Tuning a Helical Minibinder Against a Nudix Hydrolase

The starting design is a 91-residue minibinder that rests two helices and a loop against a Nudix hydrolase domain-containing protein from Katanobacteria.

Target sequence: MRRAVAGIVLFQNKVLIGKKVVKEGHFVSGGWHLPGGHIKENENDKDALIREFQEETQLKIRIIKKLCDSIVVETDTSLGWFICSTGTDKATPGDDLTQIDFVDKTEVATKCDSRVVRLWPPEVIDYLSR

Starting binder: QESEEEEIARKRAEYRRLEEEVVRVIHRIRRRRRNHEDAEAEKAELRRLAAEFKEFLRRHGRRIFKANREGQEEQVRKLFRAVRQVLAEDQ

Predicted complex (target, then binder):
């Protein structure tokens, strides 16, 4: 099973979302999502998340807590979900993203790709709805 | 003394552990098949885990999935499809 991480990254009650590069044949490419990525060999989940956000957004993040794990059966992926913060909303899209936005917490699920959102665990939806 | 929120969180964690165990056993069976090894013990384990997981979902699924019920039910259907496929395959 592939291992991955995703982050709900907060700045002043807004959440970072990123628009993925369109990549033919890849599941749910080209839409808005909560950024993250695969964990590399010999890398723990927290370090993977910090690295992914540095690469994709040029932001330093602070991990607040792990929210839950989930499994995406379609892609055979185990996904760790984290609540994080950042000190600024001045982000620059990296290799895997074409756009970045900070949106109200309650708008995240409607702005993100519905194909991605239907895969989110209920813990993530509950957190974003508060 | 446990609040409803704490109970739901605990049941969601239990759901995740059961789901993960099912997936791990599926992977063990698939690995043994690729290596031309017998997997009957693992298939028996999977049948037991799948039955336990089904009963857990019958008892608790509606309550723990409420926030994203449709998406979670679709993932559960996909997982049980993989279970049936693995149990039906011959080596």
């Amino acid at each position: 099973m592939r291992r991955a991480v995703a982050g709900i990254v907060l700045f002043q009650n807004k959440v970072l979302i990123g628009k993925k590069v369109v990549k033919e044949g890849h599941f749910v490419s080209g839409g808005w999502h909560l950024p993250g990525g695969h964990i590399k060999e010999n890398e723990n989940d927290k370090d993977a998340l910090i690295r992914e956000f540095q690469e994709e957004t040029q932001l330093k993040i602070r991990i607040i807590k792990k929210l839950c794990d989930s499994i995406v059966v379609e892609t055979d992926t185990s996904l760790g979900w984290f609540i994080c913060s950042t000190g600024t909303d001045k982000a620059t899209p990296g290799d895997d993203l074409t756009q970045i936005d900070f949106v109200d917490k309650t708008e995240v699920a409607t702005k993100c790709d519905s194909r991605v959102v239907r895969l989110w665990p209920p813990e993530v939806i509950d957190y974003l709805s508060r | 003394q446990e609040s409803e929120e704490e109970e739901i969180a605990r049941k969601r964690a239990e759901y995740r552990r059961l789901e993960e165990e099912v997936v791990r056993v599926i992977h063990r069976i698939r690995r043994r098949r690729r290596n031309h090894e017998d997997a009957e013990a693992e298939k028996a384990e999977l049948r037991r885990l799948a039955a336990e997981f089904k009963e857990f979902l019958r008892r608790h699924g509606r309550r723990i999935f409420k926030a994203n019920r449709e998406g979670q039910e679709e993932q559960v259907r996909k997982l049980f499809r993989a279970v049936r496929q693995v149990l039906a395959e011959d080596q």

The binder's first helix runs from the target's Pro122, Glu123 and Asp126, across the strand bearing Asp69, Ser70 and Ile71, to Met1 and Asp76. Its loop hydrogen-bonds to the target backbone around Arg118, and its third helix meets that arginine along with the target's Val73 and Glu74.

All structures and binding effects here are model predictions, and experiments might show otherwise. Each round makes substitutions in the template, the best binder so far, and is judged against it.

Round 1. What happens on changing asparagine 68 to tyrosine, glutamine 72 to tyrosine and glutamine 75 to valine? All three hydrogen-bond to the target backbone: Asn68 at Val117, Arg118 and Trp120, Gln72 at Trp120, and Gln75 at Val73. Prediction: affinity falls sharply, and no reliable pose emerges. Losing the amide groups probably undoes these bonds, though the blame cannot be divided.

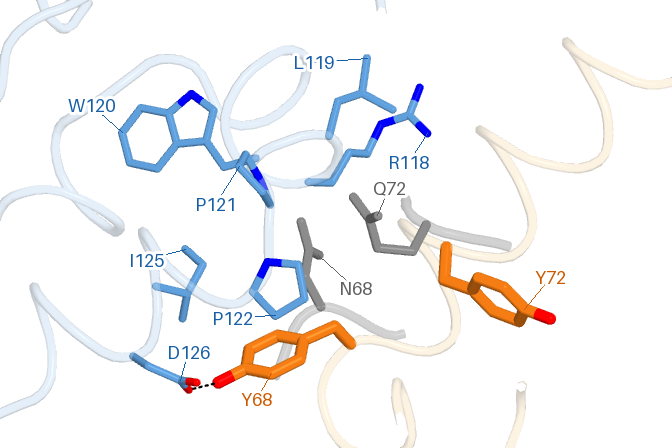
Asparagine 68 to tyrosine and glutamine 72 to tyrosine near the target's Arg118, Trp120 and Pro122, with old side chains gray, new ones orange and target residues blue. Dashes in these pictures mark polar contacts in a single prediction; some don't hold up in repeat predictions, and the text doesn't count them.

Round 2. How about glutamate 5 to proline with alanine 67 to phenylalanine? Glu5 grazes the target's Arg130, while Ala67, in the loop, sits against its Pro122 and Ile125. Prediction: a large fall in affinity leaves the binder's placement uncertain. Proline may disturb the first helix, or phenylalanine may be too bulky for the loop's position.

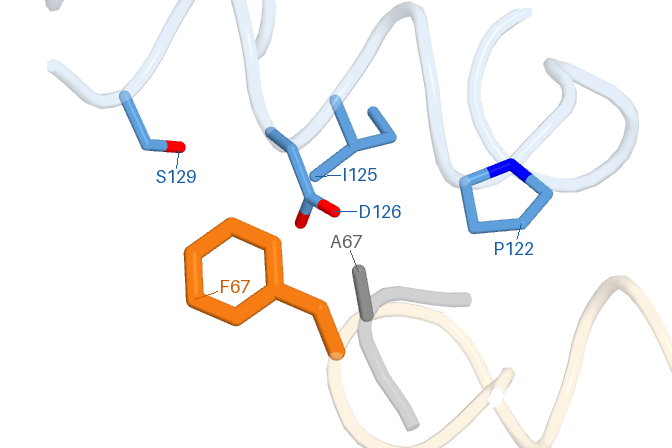
Alanine 67 to phenylalanine beside the target's Pro122, Ile125, Asp126 and Ser129.

Round 3. What comes of histidine 27 to leucine and lysine 78 to leucine? His27 touches the target's Met1 and hydrogen-bonds to its Asp76. Lys78 lies along the target's Val73 and forms a salt bridge with its Glu74. Prediction: affinity falls steeply, with no convincing complex. Leucine can pack but cannot pair with an acid, which may matter at either site.

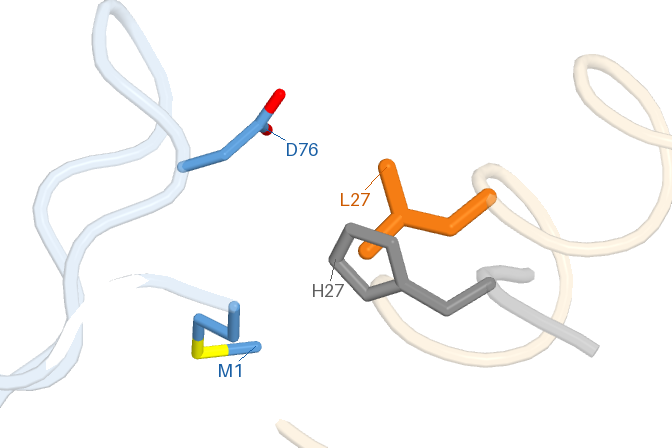
Histidine 27 to leucine beside the target's Met1 and Asp76.

Round 4. What follows from arginine 12 to lysine and glutamine 75 to glutamate? Arg12 rests on the target's Pro122 and Glu123 and pairs with its Asp126. Gln75 bonds to the target's Val73 backbone and touches Leu119. Prediction: affinity falls a long way, and the pose is unresolved. Lysine keeps the charge but lacks arginine's flat, far-reaching tip, while glutamate cannot donate a hydrogen bond. Either could be responsible.

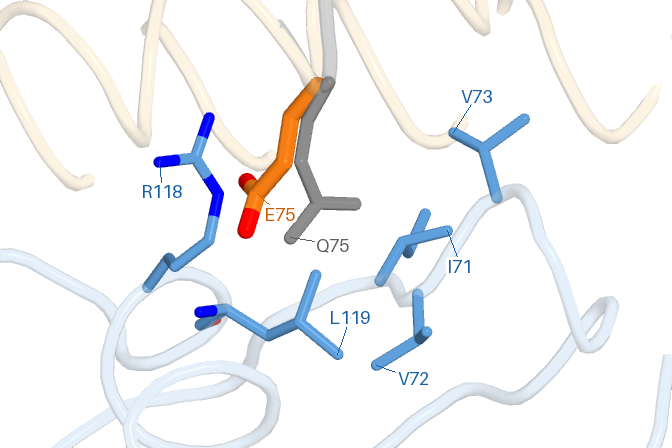
Glutamine 75 to glutamate, overlaid on the earlier design's pose, near the target's Ile71, Val73 and Leu119.

Round 5. What does arginine 16 to phenylalanine do? Arg16 hydrogen-bonds to the target's Asp69 backbone, contacts Ser70 and forms a salt bridge with Glu123. Prediction: affinity falls heavily, and the binder finds no dependable position. In this template, the ring apparently does not make up for the polar contacts it removes.

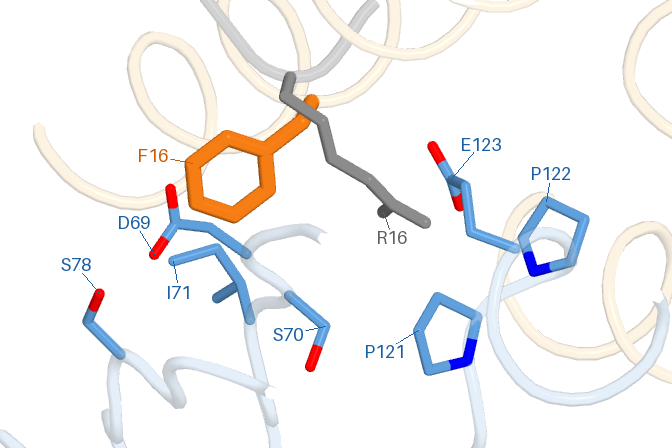
Arginine 16 to phenylalanine among the target's Asp69, Ser70, Ile71 and Glu123.

Round 6. How does histidine 27 to leucine fare alone, at the contact with the target's Met1 and Asp76? Prediction: affinity falls. Leu27 touches both residues, but the hydrogen bond to Asp76 is gone, the likely cost. The drop is milder than in round 3, suggesting that replacing the binder's Lys78 added to that loss.

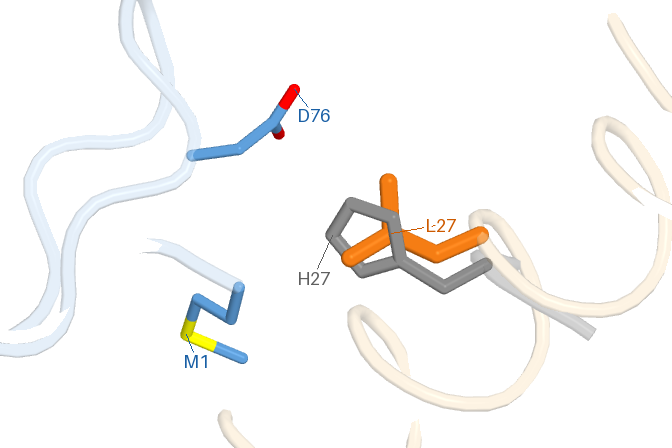
Histidine 27 to leucine with the target's Met1 and Asp76.

Round 7. And arginine 16 to histidine, where the arginine links the target's Asp69 backbone and Glu123? Prediction: affinity holds about level, so the template stays. His16 keeps the backbone bond and reaches Glu123 through a hydrogen bond, suggesting that a full salt bridge is dispensable. Elsewhere, the binder's Val23 and Gln72 lose their packing against the target's Ile71 and Pro122, respectively.

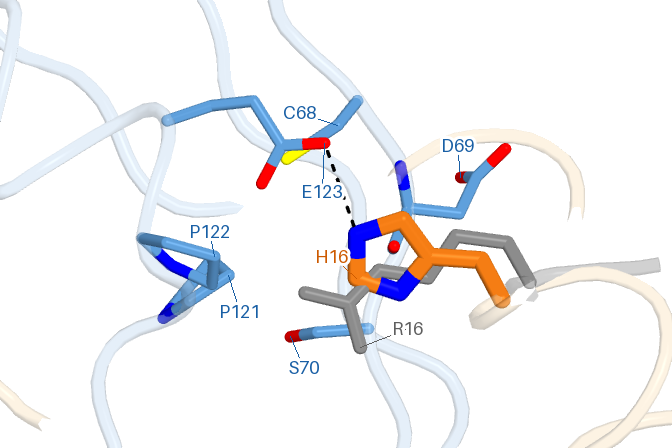
Arginine 16 to histidine near the target's Asp69, Ser70 and Glu123.

Round 8. What is the effect of glutamine 72 to leucine? Gln72 hydrogen-bonds to the target's Trp120 backbone and leans on Pro122. Prediction: this substitution alone brings a steep fall in affinity, with no trustworthy pose. Leucine is similar in size but has no polar tip, so the backbone bond is probably what counts.

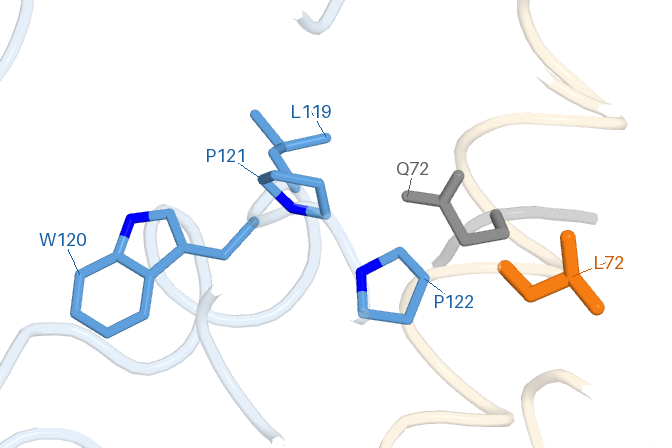
Glutamine 72 to leucine beside the target's Leu119, Trp120, Pro121 and Pro122.

Round 9. What about glutamate 20 to lysine with lysine 66 to arginine? Glu20 only brushes the target's Ile71, and Lys66 has no lasting contact. Prediction: affinity rises, and this design becomes the template. Lys20 forms a salt bridge with the target's Asp69, and Arg66 with its Asp126. Both plausibly help by meeting acids at the edge of the site, though their shares are unknown.

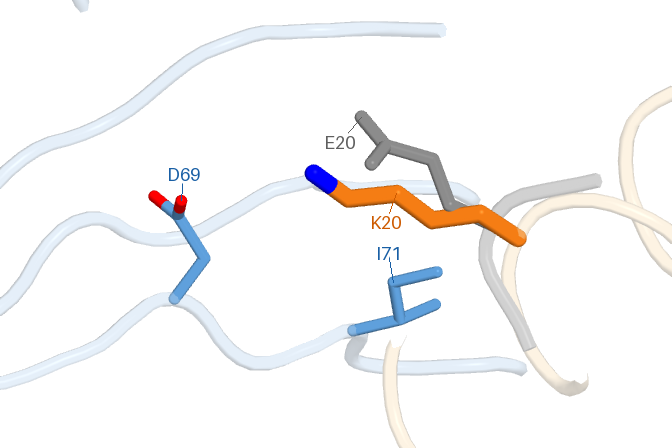
Glutamate 20 to lysine near the target's Asp69 and Ile71.

Round 10. How does arginine 16 to phenylalanine behave in this template, where Arg16 still engages the target's Asp69, Ser70 and Glu123? Prediction: affinity again falls sharply, and the complex is poorly defined. The added salt bridges do not seem enough to accommodate the swap.

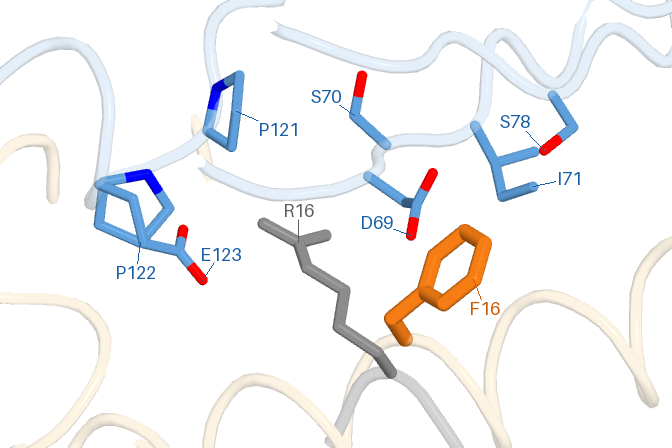
Arginine 16 to phenylalanine near the target's Asp69, Ser70, Ile71 and Glu123.

Round 11. What results from isoleucine 64 to threonine and leucine 79 to glycine? Ile64 skims the target's Pro122, and Leu79 its Val73. Prediction: there is a large fall in affinity. Both positions keep their faint contacts, and the binder's His27 and Glu70 gain some packing. However, its Asn68 loses the bond to the target's Val117, while its Gln75 bond and Lys78 packing at the target's Val73 disappear. The original side chains may support the binder's own fold, and glycine tends to loosen helices.

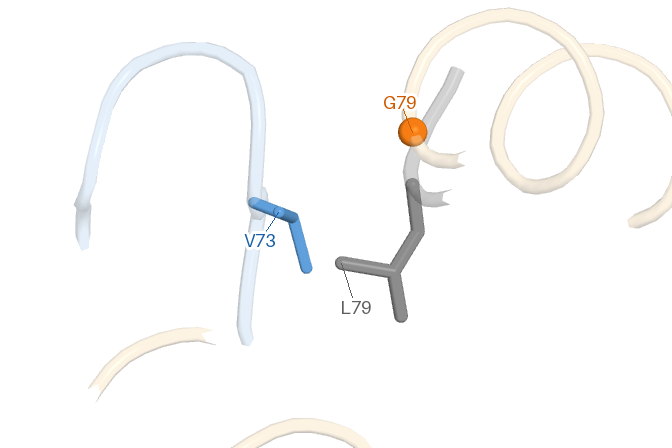
Leucine 79 to glycine beside the target's Val73.

Round 12. Where does glutamine 75 to serine lead? Gln75 reaches the target's Val73 backbone and rests against Leu119. Prediction: affinity falls. Ser75 makes only glancing contact with the target's Ile71 and Val73. Serine can hydrogen-bond, but it is probably too short to span this gap.

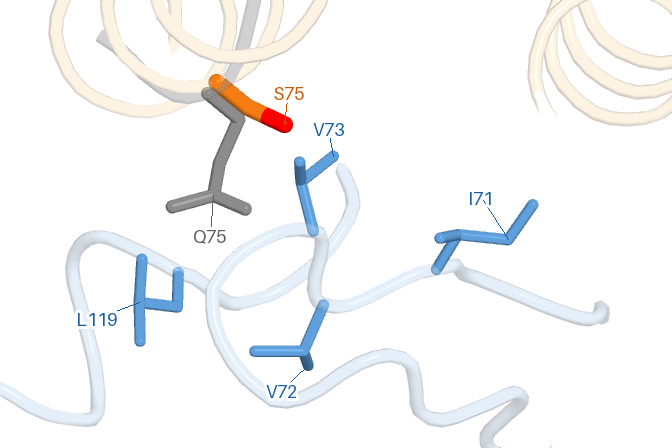
Glutamine 75 to serine near the target's Ile71, Val72, Val73 and Leu119.

Round 13. What of arginine 16 to glutamine with glutamate 70 to tyrosine? Arg16 ties the target's Asp69 backbone to Glu123, and Glu70 lightly touches the target's Arg118 in this template. Prediction: affinity falls far, and no clear binding arrangement appears. Each substitution removes a charge near an opposite one on the target, a possible cause, but their effects cannot be separated.

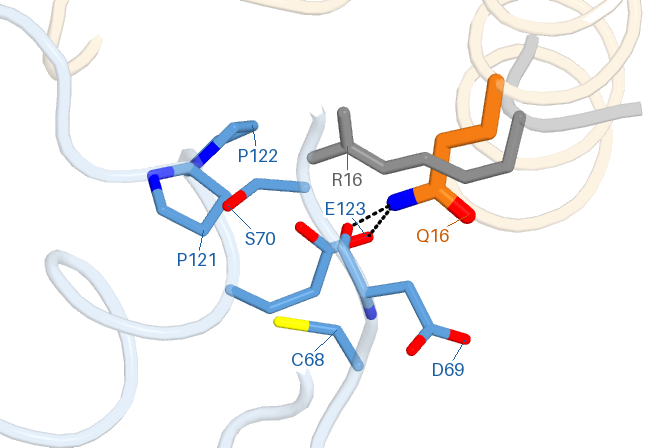
Arginine 16 to glutamine near the target's Asp69, Ser70 and Glu123.

Round 14. What happens with arginine 12 to leucine, arginine 16 to glutamate and glutamate 74 to glycine? The original residues form salt bridges with the target's Asp126, Glu123 and Arg118, respectively. Prediction: the fall in affinity is severe, and the pose is uncertain. None of the replacements can keep its bridge, and Glu16 may also be repelled by the target's nearby acids.

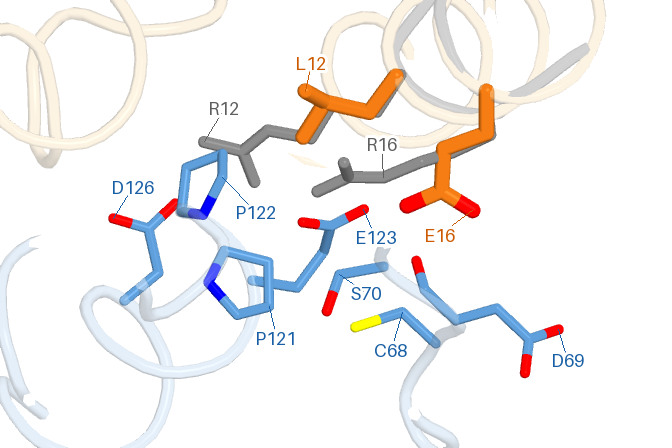
Arginine 16 to glutamate and arginine 12 to leucine, overlaid on the earlier design's pose, near the target's Asp69, Glu123 and Asp126.

Round 15. How do glutamate 74 to aspartate and alanine 82 to lysine fare? The binder's Glu74 pairs with the target's Arg118, while Ala82 makes no regular contact. Prediction: affinity rises, and both substitutions enter the template. Asp74 keeps the salt bridge, and Lys82 hydrogen-bonds to the target's Val73 backbone. The binder's Lys20 and Glu70 also settle against the target's Asp69 and Arg118, respectively. Lysine's reach is a plausible source of the gain, but the shorter acid may contribute.

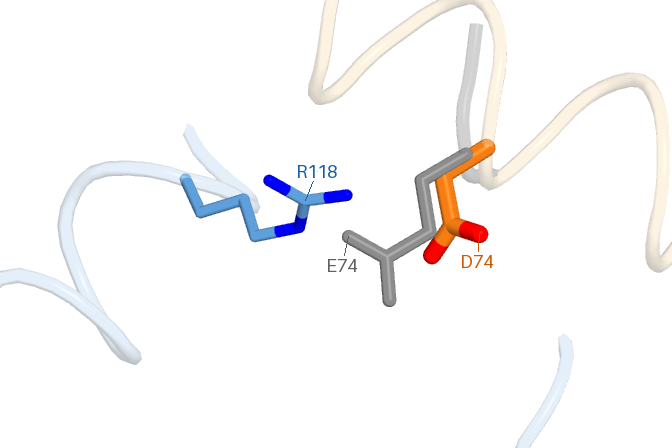
Glutamate 74 to aspartate beside the target's Arg118.

Round 16. What does phenylalanine 65 to methionine do? Phe65, in the second helix, has no persistent contact with the target. Prediction: affinity rises, and Met65 is carried forward. It merely grazes the target's Pro122, so the contacts do not explain the gain.

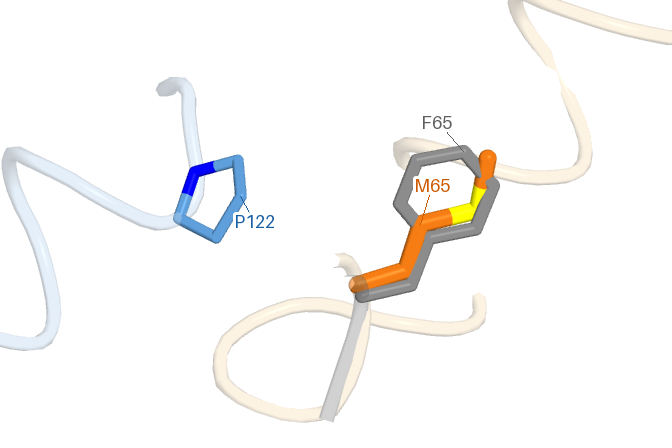
Phenylalanine 65 to methionine near the target's Pro122.

Round 17. And arginine 24 to lysine, at a first-helix position with no sustained target contact? Prediction: affinity is essentially unchanged, and the template keeps Arg24. Lys24 also stays clear of the target, as might be expected of a like-for-like swap. A new hydrogen bond between the binder's Gln75 and the target's Glu74 brings no evident benefit.

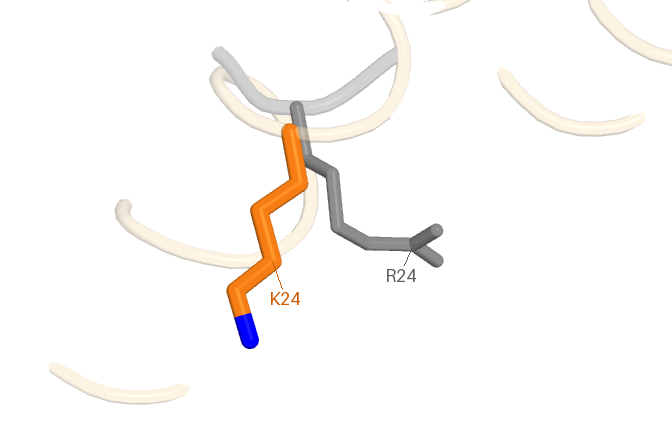
Arginine 24 to lysine, with no target residue close enough to draw.

Round 18. What comes of arginine 16 to phenylalanine, glutamate 19 to glutamine and alanine 67 to glycine together? Arg16 engages the target's Asp69, Ser70 and Glu123, Glu19 lies on its Ile71, and Ala67 on its Pro122 and Ile125. Prediction: affinity rises, and all three are kept. Phe16 lies across the target's Asp69, Ser70 and Ile71, and Gln19 stays on Ile71. The binder's Lys20 gains packing against the target's Met1, as do its Val23 and His27 against Asp76. In the loop, Gly67 only brushes the target's Ile125, and Asn68 no longer packs against it. A small shift in seating may suit the ring that fared poorly in rounds 5 and 10, but the companion substitutions or intervening template changes could be responsible.

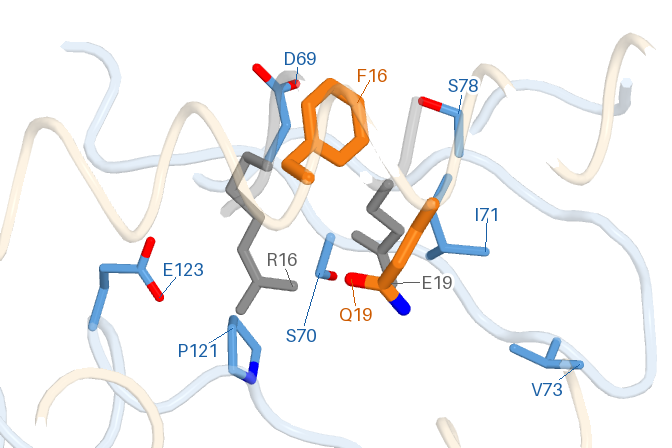
Arginine 16 to phenylalanine and glutamate 19 to glutamine near the target's Asp69, Ser70, Ile71 and Glu123.

The round 18 design is the best overall, with a confidently modelled interface and predicted affinity far above the start. It carries Phe16, Gln19, Lys20, Met65, Arg66, Gly67, Asp74 and Lys82.

Final binder: QESEEEEIARKRAEYFRLQKEVVRVIHRIRRRRRNHEDAEAEKAELRRLAAEFKEFLRRHGRRIMRGNREGQEDQVRKLFRKVRQVLAEDQ

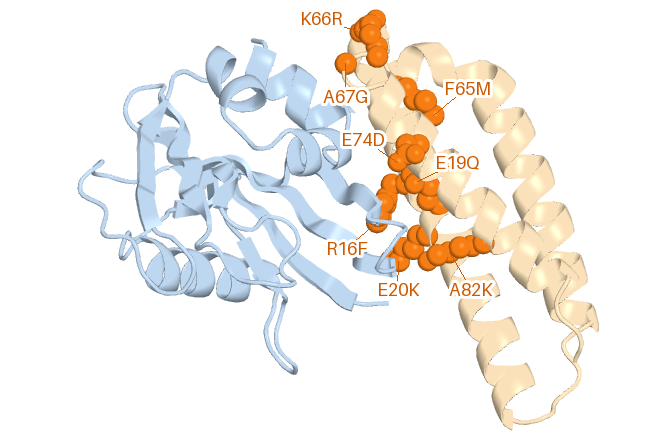
The final complex, with the target pale blue, the binder pale orange and side chains that differ from the start as orange spheres.

What does this target want from a binder? The predictions favor amide side chains that reach its backbone: Asn68 and Gln72 at the target's Val117 to Trp120 stretch, and Gln75 at its Val73. Single substitutions support the two glutamines, whereas Asn68 is only changed in company.

Around these, the predictions favor complementary polar groups. In the final model, the binder's Arg12, Lys78 and Lys82 pair with the target's Asp126, Glu74 and Asp76, respectively, and its His27 also bonds to Asp76. The binder's Glu70 and Asp74 meet the target's Arg118. Lys20 and Arg66 arrive with a predicted gain, though their salt bridges do not persist in the final model.

Packing comes from the binder's Phe16 and Gln19 at the target's Ile71, Lys20 and Val23 at its Met1, and Leu79 at its Val73. Position 16 depends on context: arginine or histidine serves in the starting design, while phenylalanine is favored only in the later template, alongside Gln19 and Gly67.

The predictions argue against leucine at binder position 27 or 72, serine at 75, and trimming Ile64 and Leu79 together, however slight their contact with the target looks.